A glycine in a loop of the target, a bacterial carboxymuconolactone decarboxylase family protein, gave the binding site its most distinctive feature: a patch of bare backbone among charged side chains and leucines. A 66-residue minibinder directed at this site was altered one mutant at a time, each made from and compared with the best design so far, here called the working design. All structures and binding outcomes came from computational prediction, and none was measured.

Target sequence: MSDAERTPGFEAGLEVRREVMGDDFVERAFDRARGTDSEALQEFVTEHAWGAVWTRPGLDRRSRSLLNIGMLIALRAENELRGHIRGALRNGLTRTEITEAVIHSAAYCGSPAALAAMRVTQEVLEAELGPA

Starting binder sequence: MSEEIKKLLEEHRREAEVLHKAGDKAGILNLGAKYVKKFQALAEDPAEVNEANRERLKIEREIKAQ

Folding the sequences together gives this model.
Amino acid sequence: MSDAERTPGFEAGLEVRREVMGDDFVERAFDRARGTDSEALQEFVTEHAWGAVWTRPGLDRRSRSLLNIGMLIALRAENELRGHIRGALRNGLTRTEITEAVIHSAAYCGSPAALAAMRVTQEVLEAELGPA
Amino acid sequence: MSEEIKKLLEEHRREAEVLHKAGDKAGILNLGAKYVKKFQALAEDPAEVNEANRERLKIEREIKAQ
């Protein structure tokens, strides 16, 4: 952890992030960032995305994962997508629901984005659940 | 949290313990999806779904640590 103060918002965000993405994922994210230019960004993301948004009661976490998958496909953010596919499984999305979200994105983000996302998605689903 | 959801969490714990002893990691994920759908069917609002799912993941964490 950086020399920066750990705020209540950061602590709430860390807890939610561990619940959604898993303890190992969060540990690796901070291990990679510790002592680097990325450390403050990891702290910011934990507090402001996780602590300030994912904690809100108005939308369940499963639904938030679906929304995130769609946005990450549109952004072509494949590394982040890979992590959030794992998080979606943890949040209770099924293989079918996740692949349907990718298919849905083709109509709005274009086939090239959806095809790239499907490759990433299949890799994660096979690693976590085995072959279809 | 309703009594029906609390009973679901008890059922989930029993099933998760069996799958964990079997080393069935994919099964634990599939079990989670099964119970999230059950929570969604019974919950009054999204906050209750989140609460139930938080407890489910806590149970799985406890079992993994055994």

In the starting model, binder helix 2 lay across that glycine, target G92, and reached target L129. Helix 3 ran from the target loop containing P57 to D60 toward the target's acidic E19 and D23.

The first mutant, A26W/P46Q, replaced a helix 2 alanine resting on target L129 and a helix 3 proline lying against target G58, L59 and D60. According to the model, the pair probably lowered affinity sharply. No reliable binding pose emerged. Tryptophan may have been too bulky, or glutamine a poor substitute for the compact proline ring.

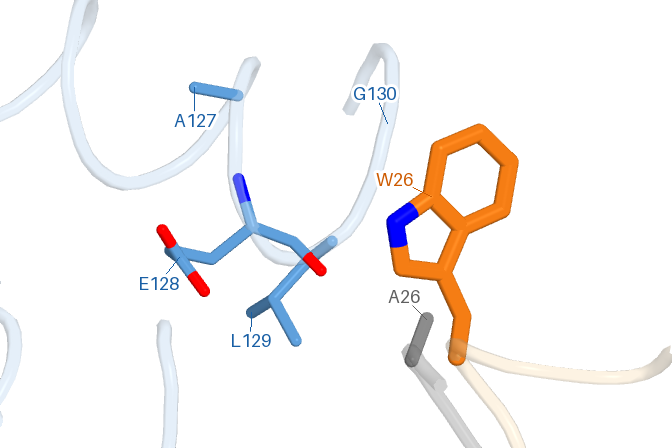
A26W is shown with target A127, E128, L129 and G130, with the old side chain gray, the new one orange and target residues blue. Here and below, any dashes link polar atoms that lie close in one sampled model; the text counts only contacts that most of the models share.

A26V/K37E changed the same alanine beside target L129, along with the helix 2 lysine that formed a salt bridge with target E97. The prediction marked it as a likely setback. The binder could not be placed with confidence. Reversing the charge opposite E97 plausibly caused repulsion, although the branched valine may also have contributed.

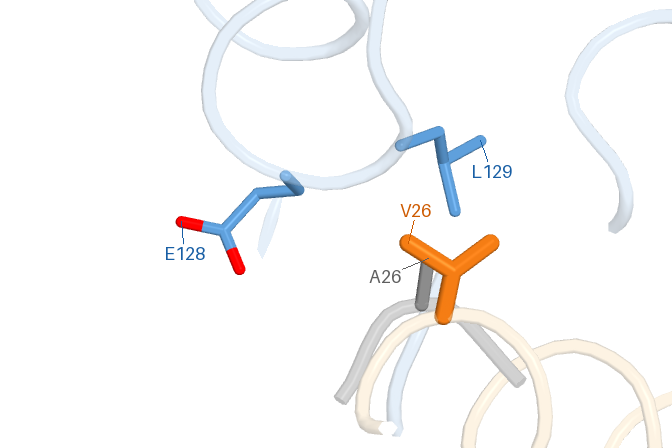
A26V is shown beside target E128 and L129.

V36D/R56N replaced a helix 2 valine touching target G92 and a helix 3 arginine hydrogen-bonded to the backbone of target R90. Its computed effect was to reduce binding. Binder D36 stayed against G92 and paired with target R62, while N56 made no steady contact. Elsewhere, binder Q40 met target R62 and binder E60 paired with target R90, but binder K37 lost target E97. The new charge pairs apparently did not repay the losses.

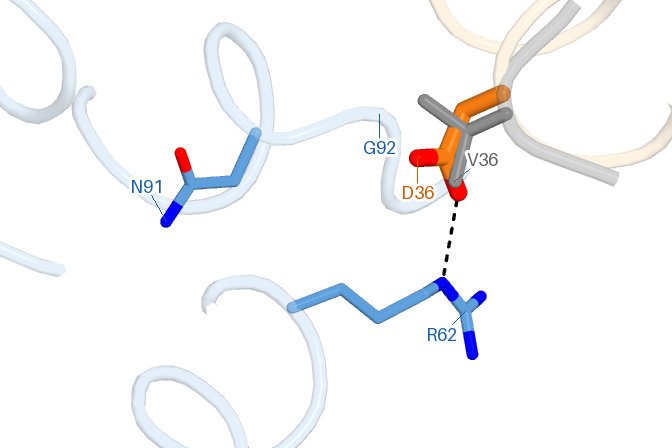
V36D is shown with target R62, N91 and G92.

In L29Q/L57W, the first leucine had nestled against target L89, E128 and L129 from helix 2, whereas the second, on helix 3, only grazed target E19 and R90. The predicted effect on binding was strongly detrimental. Without a dependable pose, the cause remained open: glutamine may have spoiled a hydrophobic contact, or tryptophan may have crowded the interface.

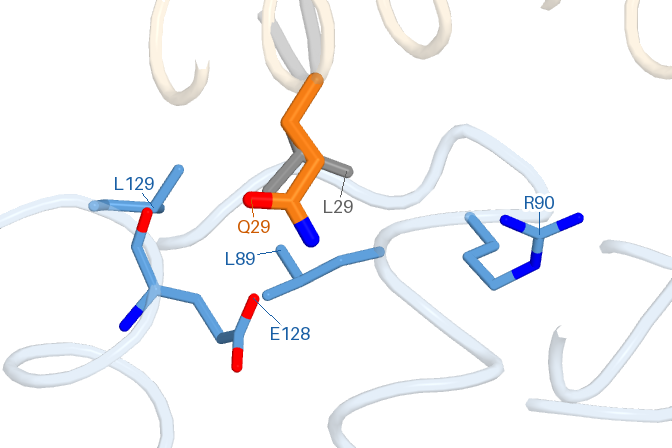
L29Q, laid onto the earlier design's pose, is shown with target L89, R90, E128 and L129.

A33R/Q40S altered two helix 2 residues, an alanine seated on target G92 and a glutamine in marginal contact with target D60 and R62. As modeled, it appeared to impair binding severely. The complex had no well-defined arrangement. A long, charged arginine may not have fitted where a methyl group met the glycine, though the serine's part was not isolated.

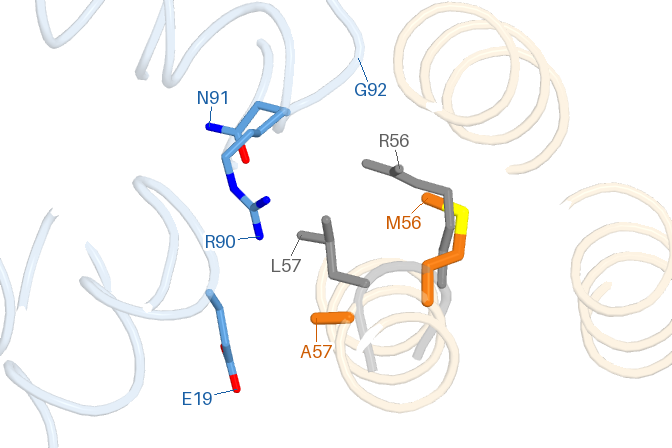
R56M and L57A are shown with target E19, R90, N91 and G92.

The preceding comparison was made after that of R56M/L57A, which removed the binder arginine bonded to the backbone of target R90 and shortened the leucine that skimmed target E19 and R90. The model indicated that R56M/L57A probably lowered affinity. Binder M56 found no stable partner, and binder R54 lost its salt bridge to target E19, although binder A57, L29 and V36 gained packing against target E19, R90 and R62, respectively. Added packing seemed a poor exchange for those polar bonds.

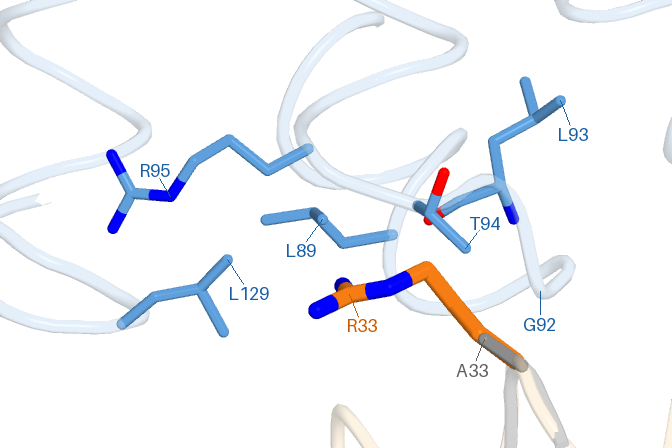
A33R, laid onto the earlier design's pose, is shown with target L89, G92, L93, T94, R95 and L129.

A26E changed only the alanine against target L129. It was predicted to be a major setback. No trustworthy pose was obtained, but this time position 26 alone was responsible. A larger, acidic side chain presumably suited neither the hydrophobic L129 nor the neighboring target E128.

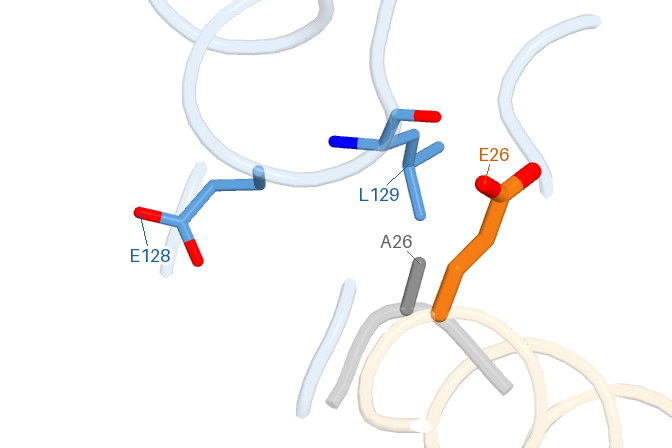
A26E is shown next to target E128 and L129.

R54S/L57H replaced a helix 3 arginine that paired with target E19 but sat close to the positive target R61, together with the leucine lightly touching target E19 and R90. Its computed effect was to boost binding, and it became the working design. Binder S54 hydrogen-bonded to target E19 and R61, while H57 bonded to the backbone of E19 and packed against both E19 and R90. Binder L29 also reached target R90. Relief of repulsion and a closer fit at position 57 may both have helped.

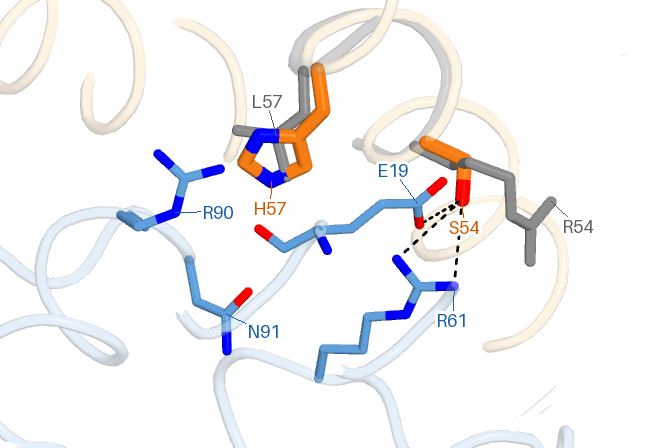
R54S and L57H are shown with target E19, R61, R90 and N91.

N30R/N53Q lengthened two asparagines that scarcely reached the target, one on helix 2 near target L129 and one on helix 3 near target N91. The predicted effect was favorable, and both changes were carried forward. Binder R30 hydrogen-bonded to the backbone of L129, and binder Q53 to that of N91. The extra length probably brought their polar groups within range of the main chain.

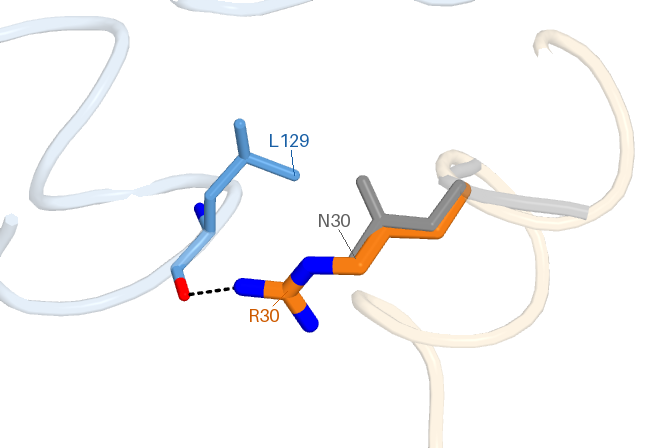
N30R is shown beside target L129.

S54I put a hydrophobic residue in place of the serine bonded to target E19 and R61. In the model it appeared to impair binding. Isoleucine merely leaned on target R61. Binder H57 gained a bond to the backbone of target R90 but stopped packing against target E19, and binder R61 lost a salt bridge with target E15. A side chain unable to hydrogen-bond was probably ill suited to lying between two charges.

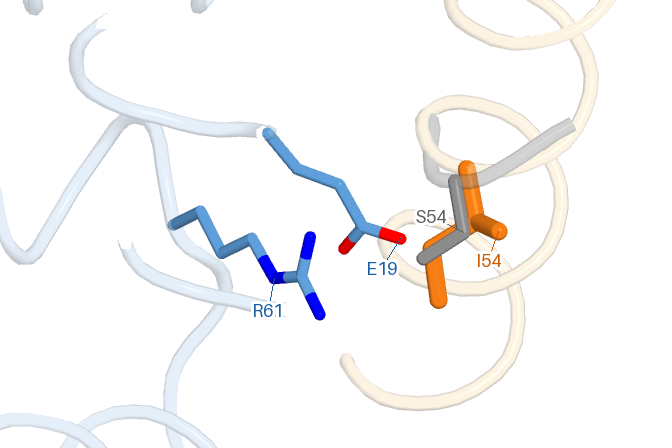
S54I is shown with target E19 and R61.

P46Y/S54N exchanged the proline on target G58, L59 and D60 and the serine linking target E19 and R61. By the model's account, affinity probably fell steeply. Binder Y46 touched the same loop residues, and N54 kept a bond to target R61 but only packed against E19. Although binder Q40 and H57 gained hydrogen bonds, binder A47 lost its backbone bond and packing with target P57, and binder L29 left target R90. The larger ring may have displaced the start of helix 3, but the asparagine could share responsibility.

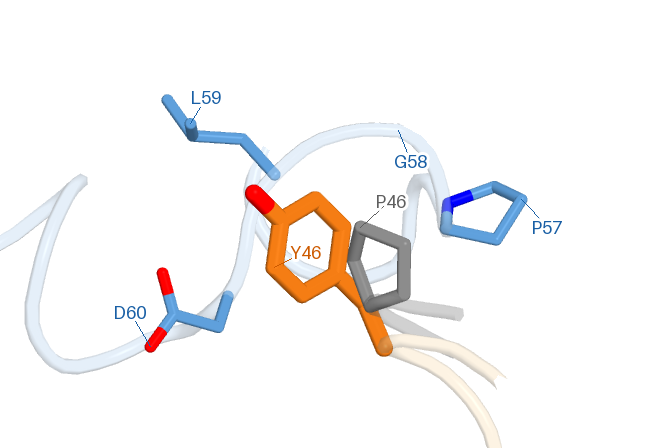
P46Y is shown with target P57, G58, L59 and D60.

A33N enlarged the alanine facing target G92. The calculation made it a likely setback. The asparagine kept that contact, bonded to the glycine's backbone and reached target T94, while binder K37 was no longer close to the like-charged target R62. These seemingly helpful contacts did not explain the result.

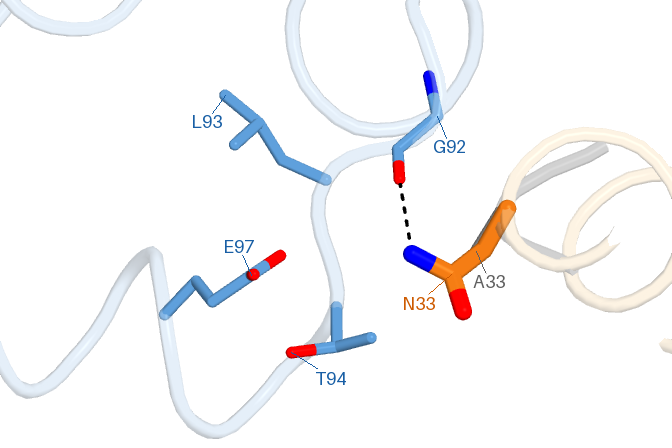
A33N is shown with target G92, L93, T94 and E97.

V36G/H57M removed the valine that by then lay against target R62 and G92, and replaced the histidine resting on target E19 and R90. The modeled result was reduced binding. Binder G36 hardly reached R62, M57 settled against target E19 and N91, and binder A33 and Q40 gained contacts with target T94 and R62, respectively. Glycine sacrifices packing and tends to destabilize helices, a plausible cause that could not be separated from the loss of histidine.

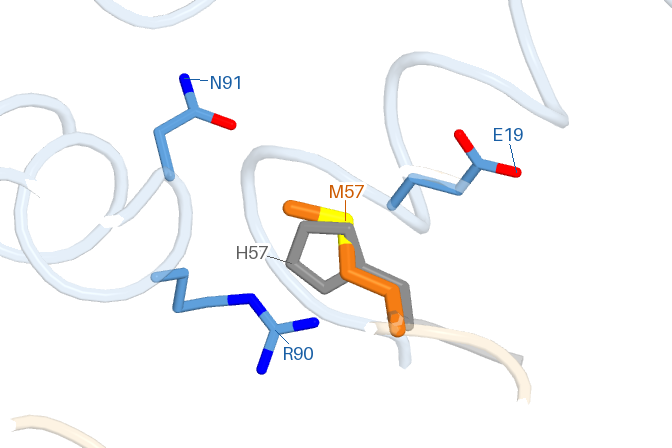
H57M is shown with target E19, R90 and N91.

Q40E placed a negative charge where the glutamine had come to hydrogen-bond with target D60. Its predicted effect was favorable, and the change joined the working design. Binder E40 formed a salt bridge with target R62, which apparently outweighed both its nearness to the acidic D60 and the loss of packing between binder V49 and that aspartate.

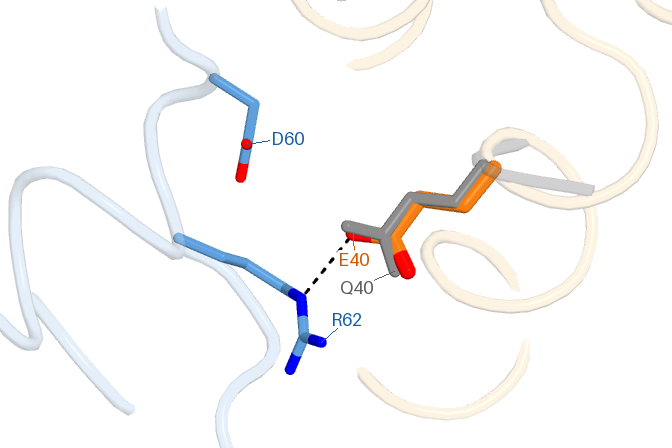
Q40E is shown with target D60 and R62.

K37W/N50H replaced the lysine paired with target E97 near target R62, and a helix 3 asparagine that bonded to the backbone of target L59 and R61 while lying against D60 and R61. As modeled, it appeared to impair binding greatly. Binder W37 had no lasting contact, and H50 shifted to target T55 and P57. Binder V36 and P46 lost loop packing, although binder H57 gained contacts. Giving up both the salt bridge and the asparagine's backbone bonds probably unsettled the interface.

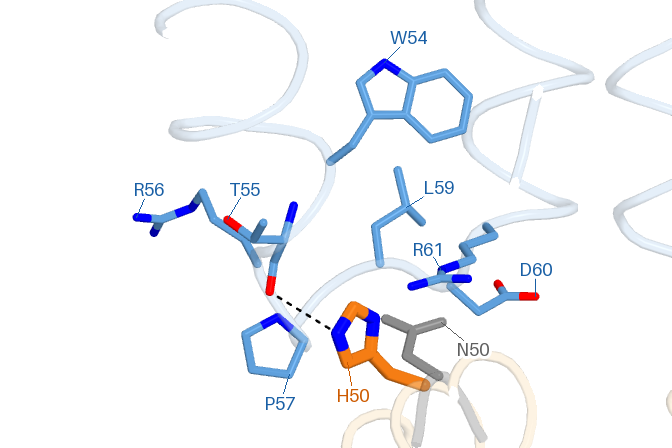
N50H is shown with target W54, T55, R56, P57, L59, D60 and R61.

R30N/V36I reverted the arginine that bonded to and lay against target L129, and enlarged the valine on target R62 and G92. The model suggested a large drop in affinity. Binder N30 only brushed L129, whereas I36 kept the valine's partners. Losing the arginine's hold was the more visible explanation, although crowding by isoleucine could not be excluded.

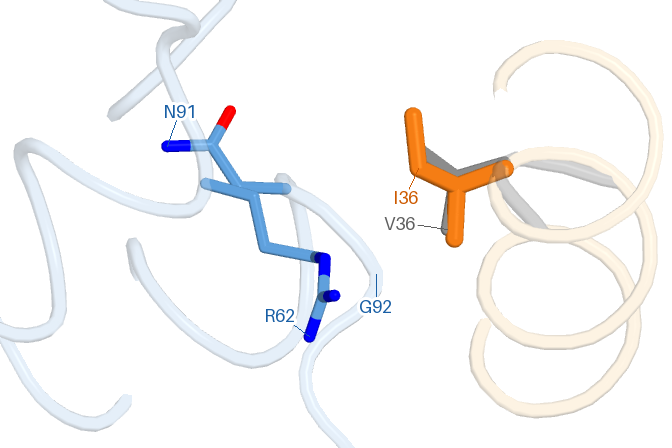
V36I is shown with target R62, N91 and G92.

Q53M/R61K changed the glutamine bonded to the backbone of target N91 and the helix 3 arginine that bridged target E15 and D23. It was predicted to be a serious setback. Binder M53 touched N91 without a hydrogen bond, K61 retained only D23, and binder H57 lost its packing with target R90. Methionine lacks the amide and lysine lacks arginine's broad charged head, so either change may have been costly.

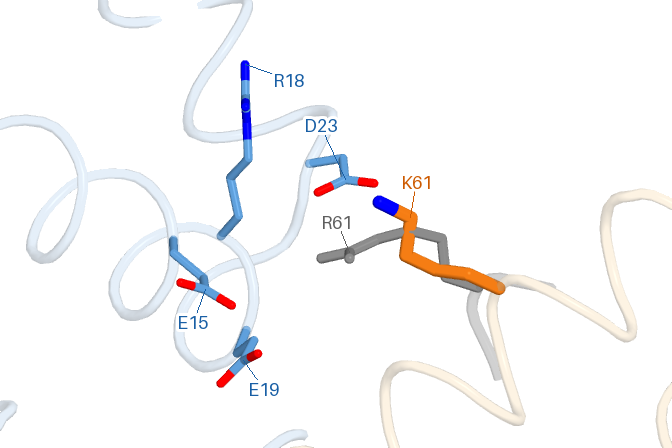
Binder R61K is shown with target E15, R18, E19 and D23.

K37W, made alone, replaced the lysine that paired with target E97 while lying near target R62. Its computed effect was to reduce binding substantially. Tryptophan again found no steady partner, and a new bond from binder H57 to the backbone of target R90 did not compensate. The salt bridge seemed to be worth much more than any relief of repulsion from R62.

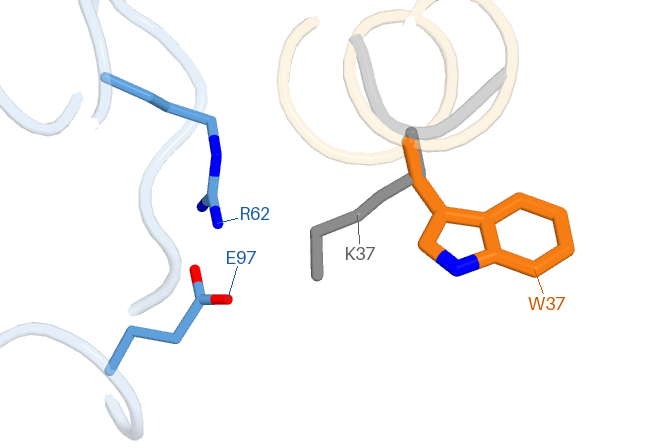
K37W is shown with target R62 and E97.

The best design overall was therefore N30R/Q40E/N53Q/R54S/L57H. It was predicted to bind far better than the starting binder, and its interface was modeled with confidence.

Final binder sequence: MSEEIKKLLEEHRREAEVLHKAGDKAGILRLGAKYVKKFEALAEDPAEVNEAQSERHKIEREIKAQ

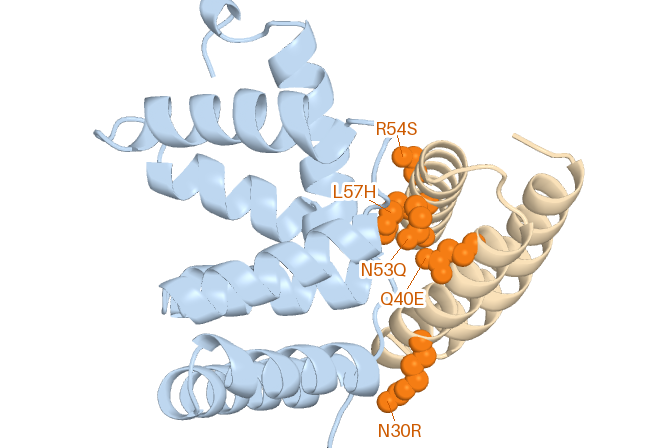
The whole final complex is shown with the target pale blue, the binder pale orange and the side chains that differ from the start as orange spheres.

Along binder helix 2, the predictions favored compact nonpolar contacts: alanine at 26 against target L129, leucine at 29 against target L89 and L129, and alanine at 33 and valine at 36 over target G92. Around these they favored charged side chains with specific partners, namely arginine at 30 for the backbone of target L129, lysine at 37 for target E97 and glutamate at 40 for target R62.

Along helix 3, they favored P46, A47 and N50 against the target segment from P57 to R61, and long polar residues, Q53 and R56, reaching the backbone of target N91 and R90. A small hydrogen-bonding serine at 54 suited the space between target E19 and R61, with histidine nearby at 57. Binder R61 and K64 supplied positive charge for target E15, D23 and D24.

Single changes argued most directly against an acid at 26, asparagine at 33, tryptophan at 37 and isoleucine at 54, and in favor of glutamate at 40. The other preferences rested on paired changes or on modeled contacts alone and were less certain. In general, the predictions favored keeping the small packing residues small and preserving the polar bonds to the target rather than trading them for hydrophobic contact.